# Mutating a minibinder against YceD

The target was the large ribosomal RNA subunit accumulation protein YceD, from Gammaproteobacteria.

Target sequence: MFSDTLPEHLNANRFIDAKEEISGPLEPQHYKRFSEMATLLPGGRAKVRGSRDPFGPRVVSGELQCEARMTCQRCLQPVTMTLEGSVRWGLVFSETEMQSLDKQLDPILIEEGQLLLRQAIEDELVLLLPIMPMHDSCDSGWIPDPEPGDVSEKESPFAVLASLKNEQGS

Starting binder: SEDRRFARAVLDGNYDELPPELRDALRGGRLPRRFHADGRDVYVEVPPDPTRAQQAIAVLAFLRALRAQ

A model of the two together, with the target as the first chain:
């Protein structure tokens, strides 16, 4: 693979203290949990940067962008979804820090000084997935009309009752 | 946000961090399939034996629907 591959993990303190920035492609072979939900298409990228709020927690900020192939929930054919999102992770080194972390930050518990970058990115990618992927327009592919020639209330079991009410209203 | 924290907890398998009602629903395999958000229906199709990722996406969508703006 090429030199700008996103690493599996980073030294958390160094990344923050040096205000490091890293960017790279989102390569499908590294994101197997995401691949259970969608096909990650080529061309996606992530960028993350370490920083530290004055007197505050260690923060990793960044952006994610990719396209993913999913199944349209209306027509059941493939659909490409554009996924874009920003991240703001608060790196915490204990459960106590996690509970006191600013609610605007997503906590990541650091163990053994390592930020598991690919895992953190994959979690964000999963949460970017649409709950109901659909084409902008398409027809439902699985619901045929139930009756030929029938009409009012249309295909409802109450269609007969609706006809009686129409007689009433007239 | 707290909704994202709960969804991430599901991704990590840390179900004890969830509110008891939500945790019990997930443990019982009874995740909501439909709910209303922002004056429209939100439909969630959840398989009978969902992965943690599927649960997390459904949880996030459900919580956002409850907090709709």
């Amino acid at each position: 693979m090429f030199s700008d591959t996103l690493p599996e993990h980073l030294n958390a303190n160094r990344f923050i203290d040096a205000k490091e920035e890293i960017s790279g492609p989102l390569e499908p072979q590294h994101y197997k949990r995401f691949s259970e939900m969608a096909t990650l298409l080529p061309g996606g990228r992530a960028k993350v940067r370490g920083s530290r709020d004055p007197f505050g927690p260690r923060v990793v900020s960044g952006e994610l962008q990719c396209e993913a192939r999913m199944t349209c929930q209306r027509c059941l054919q493939p659909v490409t979804m554009t996924l874009e999102g920003s991240v703001r992770w608060g790196l915490v080194f204990s459960e106590t820090e996690m509970q006191s972390l600013d609610k605007q930050l997503d906590p990541i518990l650091i163990e053994e000084g390592q930020l598991l970058l690919r895992q953190a990115i994959e979690d964000e990618l999963v949460l970017l997935l649409p709950i109901m992927p659909m084409h902008d327009s398409c027809d439902s592919g699985w619901i045929p009309d139930p009756e030929p020639g029938d009409v009012s209330e249309k295909e409802s079991p109450f269609a007969v009752l609706a006809s009686l009410k129409n007689e009433q209203g007239s | 946000s707290e909704d994202r924290r709960f969804a991430r907890a599901v991704l990590d398998g840390n179900y004890d961090e969830l509110p008891p009602e939500l945790r019990d629903a997930l443990r019982g395999g009874r995740l909501p399939r439909r709910f209303h958000a922002d004056g429209r229906d939100v439909y969630v199709e959840v398989p009978p034996d969902p992965t943690r990722a599927q649960q997390a996406i459904a949880v996030l969508a459900f919580l956002r629907a409850l907090r709709a703006q």

All structures and binding changes here were computed predictions, not experimental observations.

## Arg5Ala, Arg8Asn and Ala61Ile

If Arg5Ala, Arg8Asn and Ala61Ile were made together, predicted binding was far poorer than for the starting design, which remained the incumbent. In the binder's first helix, Arg5 had hydrogen-bonded to the backbone of target Leu101, and Arg8 had formed a salt bridge with target Glu124. Ala61, in the third helix, had rested against target Ile131. The mutant could not be placed reliably, so lost arginine contacts and crowding at 61 were only possible explanations.

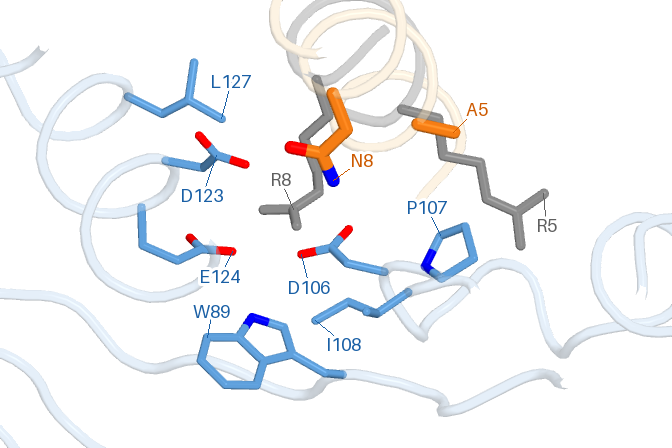
Arg8Asn and Arg5Ala near target Asp106, Pro107 and Glu124, with old side chains gray, new ones orange and target residues blue. Here and below, any dashes link polar atoms that lie close in one sampled model; the description keeps to bonds found in a majority of the models.

## Thr51Glu, Gln54Glu and Ile57Arg

In the calculations, Thr51Glu, Gln54Glu and Ile57Arg appeared to compromise binding severely. Binder Thr51 had grazed target Glu36, Gln54 had leaned on target Met37, and Ile57 had nestled among target Val126, Leu129 and Ile131. Putting three charges around this largely hydrophobic patch may have been costly, but no dependable pose emerged to show how.

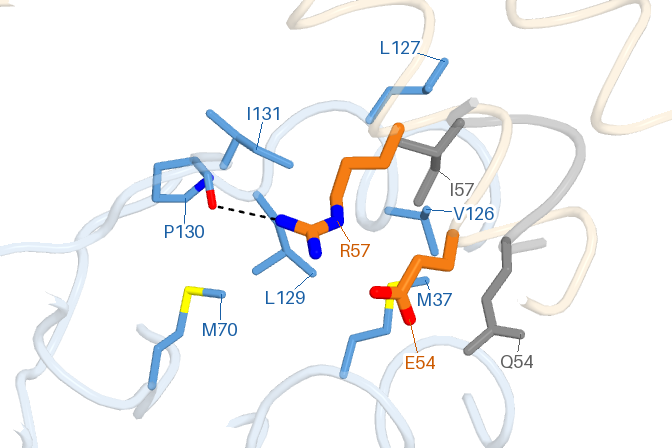
Ile57Arg and Gln54Glu beside target Met37, Val126, Leu129 and Ile131.

## Ile57Arg

The Ile57Arg mutant, set against the incumbent, was a weaker predicted binder. Its position on the target was uncertain, but trading a branched hydrocarbon for a charged side chain plausibly disturbed the fit against target Val126, Leu129 and Ile131, at least in this background.

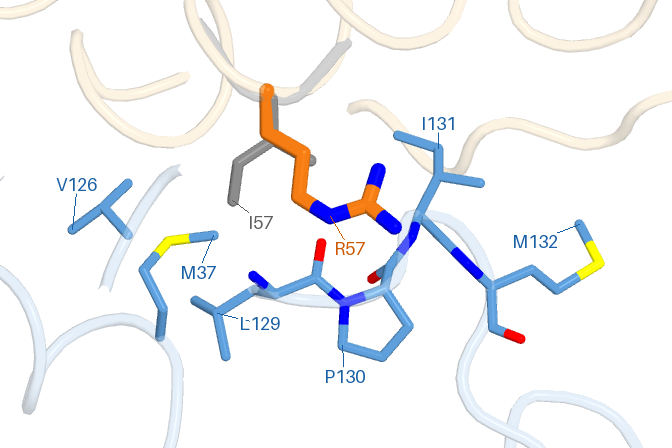
Ile57Arg near target Val126, Leu129, Pro130 and Ile131.

## Arg8Ile, Val42Tyr, Tyr43Phe and Ala53Leu

With Arg8Ile, Val42Tyr, Tyr43Phe and Ala53Leu, binding was likely to be much poorer, and the model found no convincing complex. Isoleucine could not reproduce Arg8's salt bridge to target Glu124, while leucine added bulk where Ala53 met target Met37. Binder strand residues 42 and 43 had made little contact. No single mutation could be blamed.

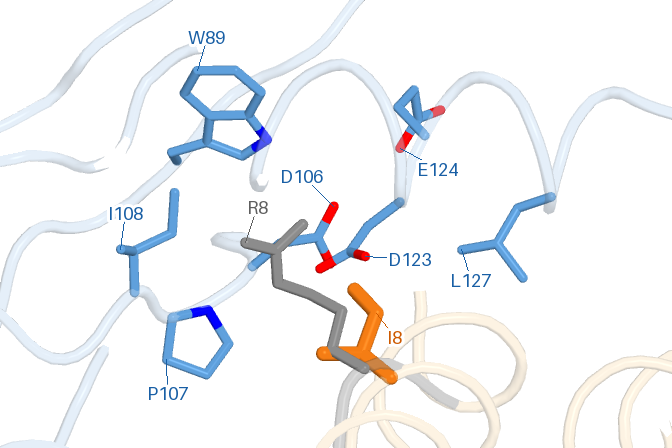
Arg8Ile near target Asp106, Pro107 and Glu124.

## Asp12Arg, Ile57Arg and Ala58Val

Asp12Arg, Ile57Arg and Ala58Val appeared to boost predicted binding, and this mutant became the incumbent. In the first helix, Asp12 had sat near the like-charged target Asp123, whereas Arg12 formed a salt bridge with it. Arg57 kept isoleucine's hydrophobic partners, added target Met37 and hydrogen-bonded to the backbone of target Pro130, a combination suited to arginine's long aliphatic stem and polar tip. Val58 pressed against target Ile131, which alanine had only brushed.

The binder also shifted. Arg5 lost its backbone hydrogen bond, while second-helix residues Glu21, Leu22 and Ala25 met target Val160, Leu161 and Phe158, respectively. Since Ile57Arg alone had been unfavorable, the gain evidently needed one or both companion mutations.

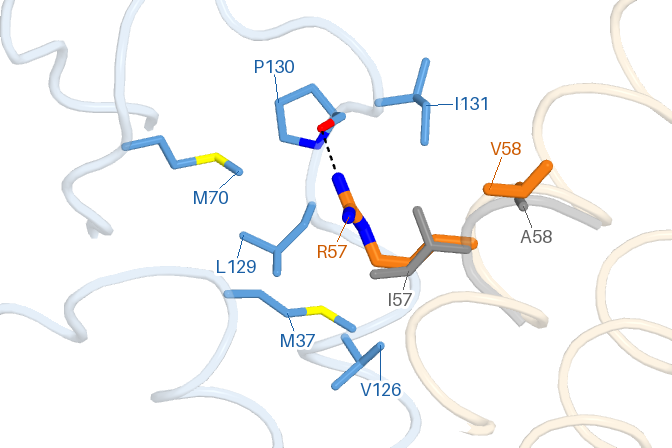
Ile57Arg and Ala58Val with target Met37, Val126, Pro130 and Ile131.

## Arg67Glu

The Arg67Glu mutant was predicted to bind far more weakly than the incumbent. Near the end of the third helix, Arg67 had lain against target Glu167 and hydrogen-bonded to its backbone. Glutamate's side chain could not donate that bond and may have been repelled by the acidic neighbor. It only skimmed target Lys165, and the binder moved, losing contacts with target Pro107, Leu127 and Phe158.

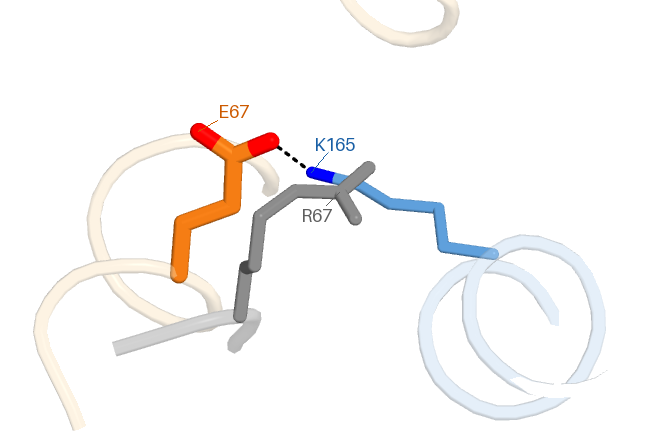
Arg67Glu beside target Lys165.

## Leu31Ala, Ala56Leu and Val58Glu

If Leu31Ala, Ala56Leu and Val58Glu were introduced, expected binding was much poorer, with no trustworthy pose. Binder Leu31 and Ala56 had been in marginal contact with target Phe158 and Leu127, respectively. Glu58 put a carboxylate where valine had met target Ile131, a plausible penalty, though the other mutations might have disturbed the binder's own packing.

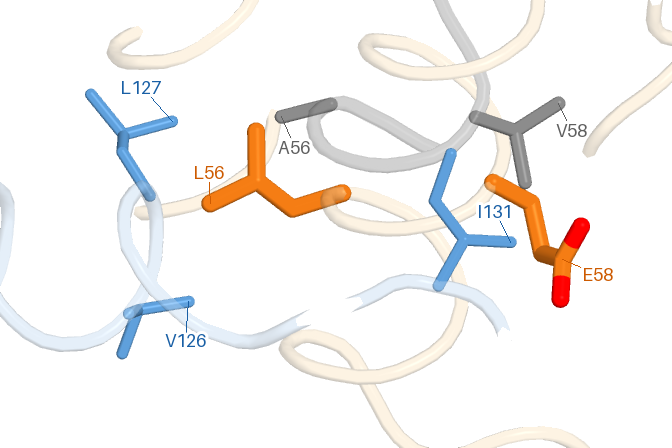
Ala56Leu and Val58Glu near target Val126, Leu127 and Ile131.

## Leu22Asp, Ala53Asn and Phe62Leu

Leu22Asp, Ala53Asn and Phe62Leu appeared to compromise modelled binding badly. Binder Leu22 had covered target Phe158 and Leu161, Phe62 had also met Phe158, and Ala53 had touched target Met37. Making these nonpolar contacts charged, smaller or more polar probably weakened both patches, although the mutant's placement was too uncertain to confirm it.

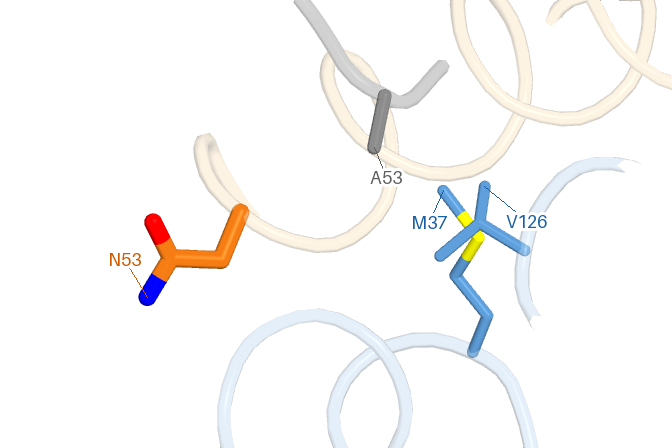
Ala53Asn near target Met37 and Val126.

## Tyr43Arg, Ala53Ser and Ala61Met

Set against the incumbent, the mutant with Tyr43Arg, Ala53Ser and Ala61Met was a much weaker predicted binder. Position 43 exchanged packing against target Pro146 for a salt bridge with target Asp150. Ser53 still met target Met37 and Met61 still met target Ile131, while binder Arg30 lost target Pro157. These contacts did not explain so large a drop.

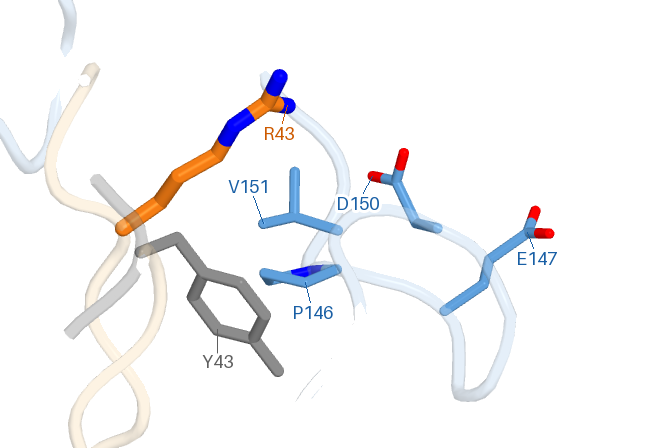
Tyr43Arg near target Pro146 and Asp150.

## Gln54Leu

With Gln54Leu, binding was likely to be better, and the mutant became the incumbent. The contacts offered no clear reason: Gln54 had leaned on target Met37, Leu54 only grazed Met37 and Ile131, and binder Tyr43 lost target Pro146. Leucine may have suited the nonpolar surroundings or stabilized the third helix.

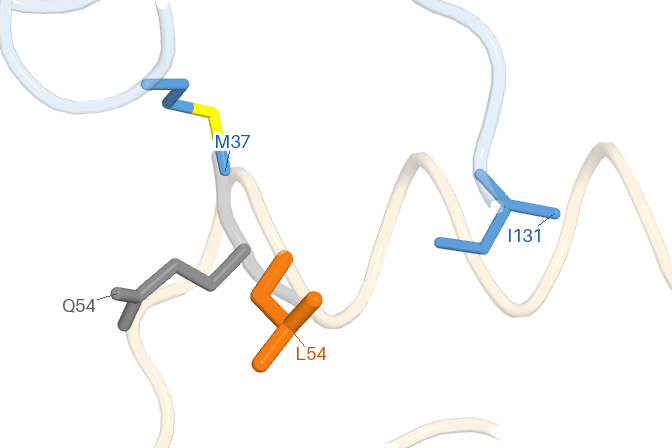
Gln54Leu beside target Met37 and Ile131.

## Ser1Gln, Asp41Ile and Leu66Tyr

In the model, Ser1Gln, Asp41Ile and Leu66Tyr appeared to compromise binding. Binder positions 1 and 41 had little contact before or after. Leu66 had rested on target Leu161, whereas Tyr66 lay against target Ala162 and binder Leu63 picked up Leu161. The larger ring may have fitted less well, but its effect was not isolated.

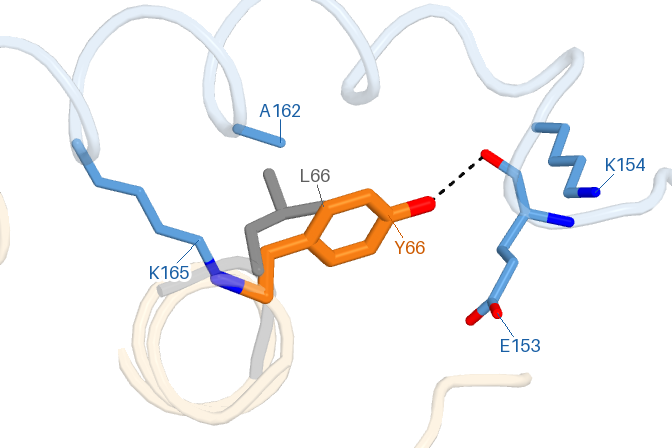
Leu66Tyr near target Ala162 and Lys165.

## Arg5Gln, Arg33Tyr, Asp41Asn and Arg57Asp

The mutant carrying Arg5Gln, Arg33Tyr, Asp41Asn and Arg57Asp was a far weaker predicted binder and had no reliable pose. Binder Arg5 had hydrogen-bonded to the backbone of target Leu105 and lain against target Pro107. At 57, aspartate lacked both arginine's nonpolar reach and its donor for target Pro130. Those were likelier causes than the peripheral mutations at 33 and 41.

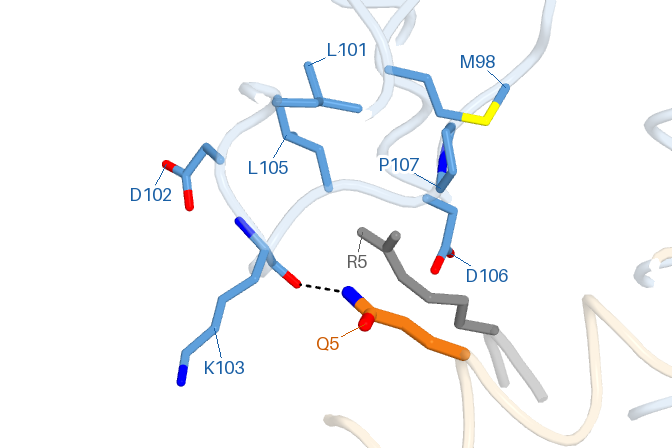
Arg5Gln near target Leu105, Asp106 and Pro107.

## Asp41Glu

If Asp41Glu was made, predicted binding was comparable, so the incumbent stayed. Both acids in this binder strand merely brushed target Met132, consistent with an extra methylene mattering little.

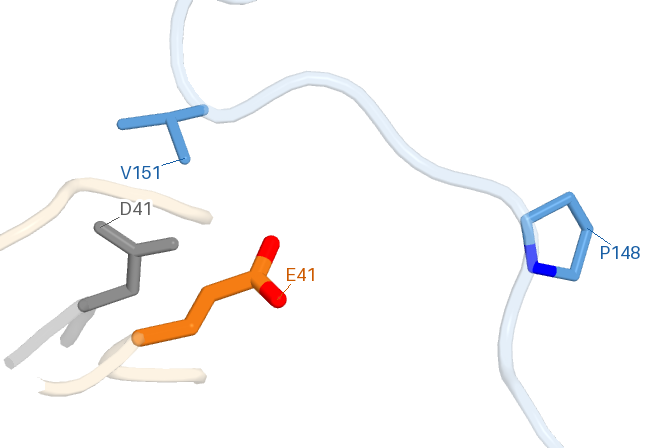
Asp41Glu near target Pro148 and Val151.

## Gln55Val

Gln55Val appeared to be neutral for computed binding and was not kept. Neither residue at this third-helix position held a steady target contact. Binder Tyr43 regained target Pro146, without evident benefit.

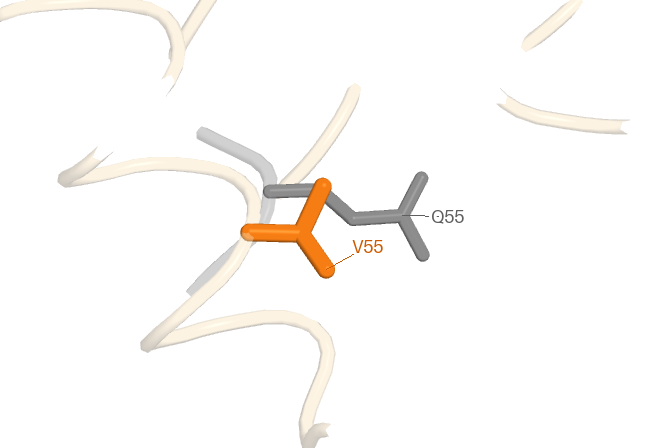
Gln55Val, with no target residue close enough to draw.

## Arg12His, Arg30Lys and Asp41Glu

The mutant with Arg12His, Arg30Lys and Asp41Glu was predicted to be an equivalent binder, leaving the incumbent in place. Arg12 had salt-bridged to target Asp123 and hydrogen-bonded to target Gln119, while His12 kept a hydrogen bond to Asp123. Lys30 and Glu41 made only glancing contacts, and binder Phe62 lost target Leu161. This suggested that a hydrogen-bond donor at 12 could suffice.

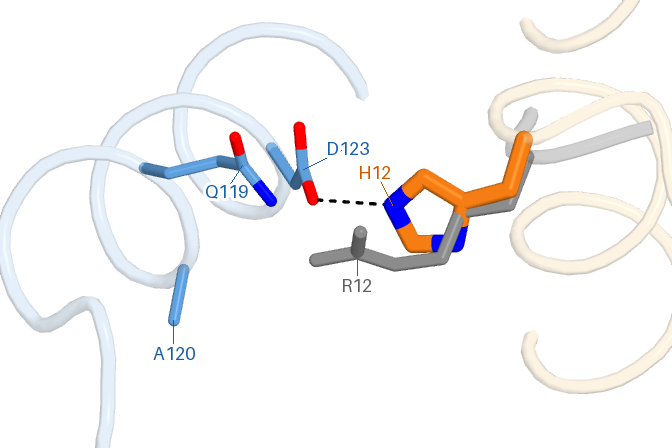
Arg12His with target Gln119, Ala120 and Asp123.

## Asp3Glu, Phe6Val, Glu17Pro and Arg33Asn

With Asp3Glu, Phe6Val, Glu17Pro and Arg33Asn, binding was expected to be better, and all four entered the incumbent. None of the new residues steadily touched the target, and of the old ones only Glu17 had grazed it, at Met98. Elsewhere, binder Glu21 gained target Leu161 and Val58 lost target Ile131. The contacts left the gain unexplained, though an effect on the binder's own shape, such as proline stiffening a loop, was possible.

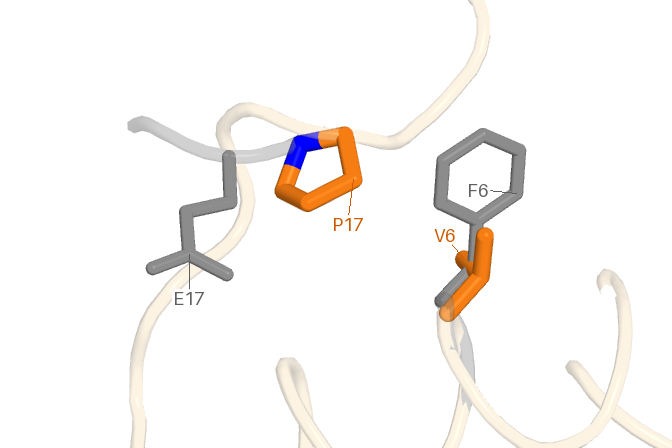
Glu17Pro and Phe6Val, with no target residue close enough to draw.

## Arg5Leu, Leu11Phe, Leu31Gly and Leu54Phe

Arg5Leu, Leu11Phe, Leu31Gly and Leu54Phe appeared to compromise predicted binding heavily, and the binder docked differently. Arg5 had engaged target Leu105 and Pro107, but Leu5 landed on target Leu161. Leu11 had sat against target Asp123 and Leu127, whereas Phe11, like Gly31 and Phe54, had no lasting contact. Altering the first helix's anchors may have dislodged the binder.

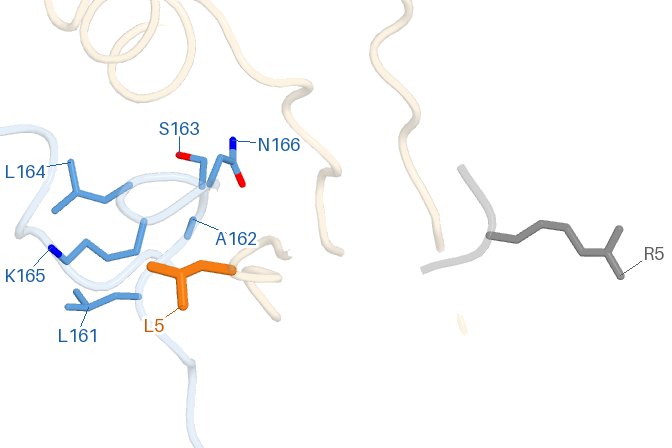
Arg5Leu near target Leu161, Ala162 and Lys165.

## Asp41Glu

Set against the updated incumbent, the Asp41Glu mutant was an equivalent predicted binder and was not adopted. Either side chain only skimmed target Met132, again suggesting that the acid's length was unimportant.

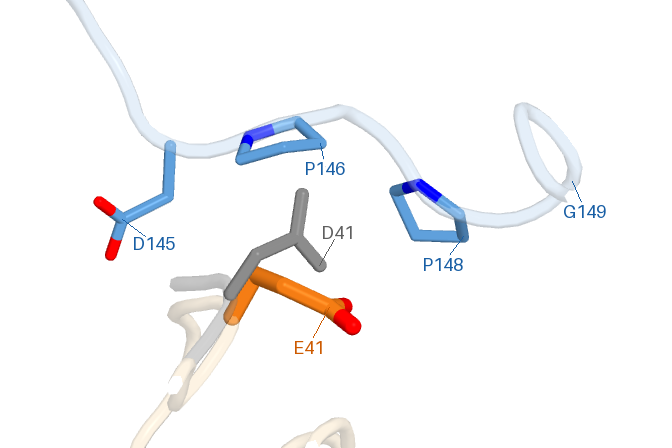
Asp41Glu near target Pro146 and Pro148.

## The resulting design and what YceD wants

The best design carried Asp3Glu, Phe6Val, Asp12Arg, Glu17Pro, Arg33Asn, Gln54Leu, Ile57Arg and Ala58Val. It was predicted to bind far better than the start, with a confidently modelled interface.

Final binder: SEERRVARAVLRGNYDPLPPELRDALRGGRLPNRFHADGRDVYVEVPPDPTRALQARVVLAFLRALRAQ

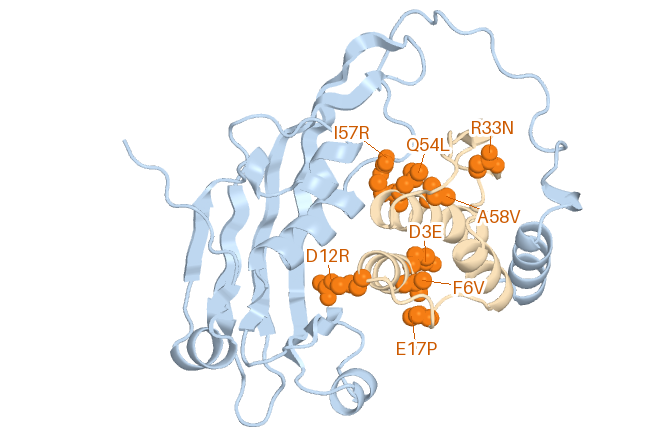
The whole final complex, with the target pale blue, the binder pale orange and side chains differing from the start as orange spheres.

The predictions favored a basic first helix facing the target's acids. Binder Arg4 and Arg8 paired with target Glu124, Arg8 also with Asp106, and Arg12 with Asp123, where histidine seemed acceptable too. Arg5 bound the backbone of target Leu105.

Two hydrophobic target patches carried much of the remaining interface. Met37, Val126, Leu127, Leu129 and Ile131 took binder Ala7, Leu11, Ala53, Leu60, Ala61 and the stem of Arg57, an arginine favored only alongside Asp12Arg and Ala58Val. Leucine was preferred to glutamine at nearby position 54. Target Phe158 and Leu161 took nonpolar binder residues including Leu22, Ala25, Phe62 and Leu66.

The clearest change to avoid was Arg67Glu, even though Arg67 was not among the final design's main contacts. The predictions also disfavored mutants that removed Arg5 or Arg8, put acids at 22, 57 or 58, or replaced Ala53 or Ala61, although those mutations always came in groups. Glutamate at 41 and valine at 55 made little predicted difference.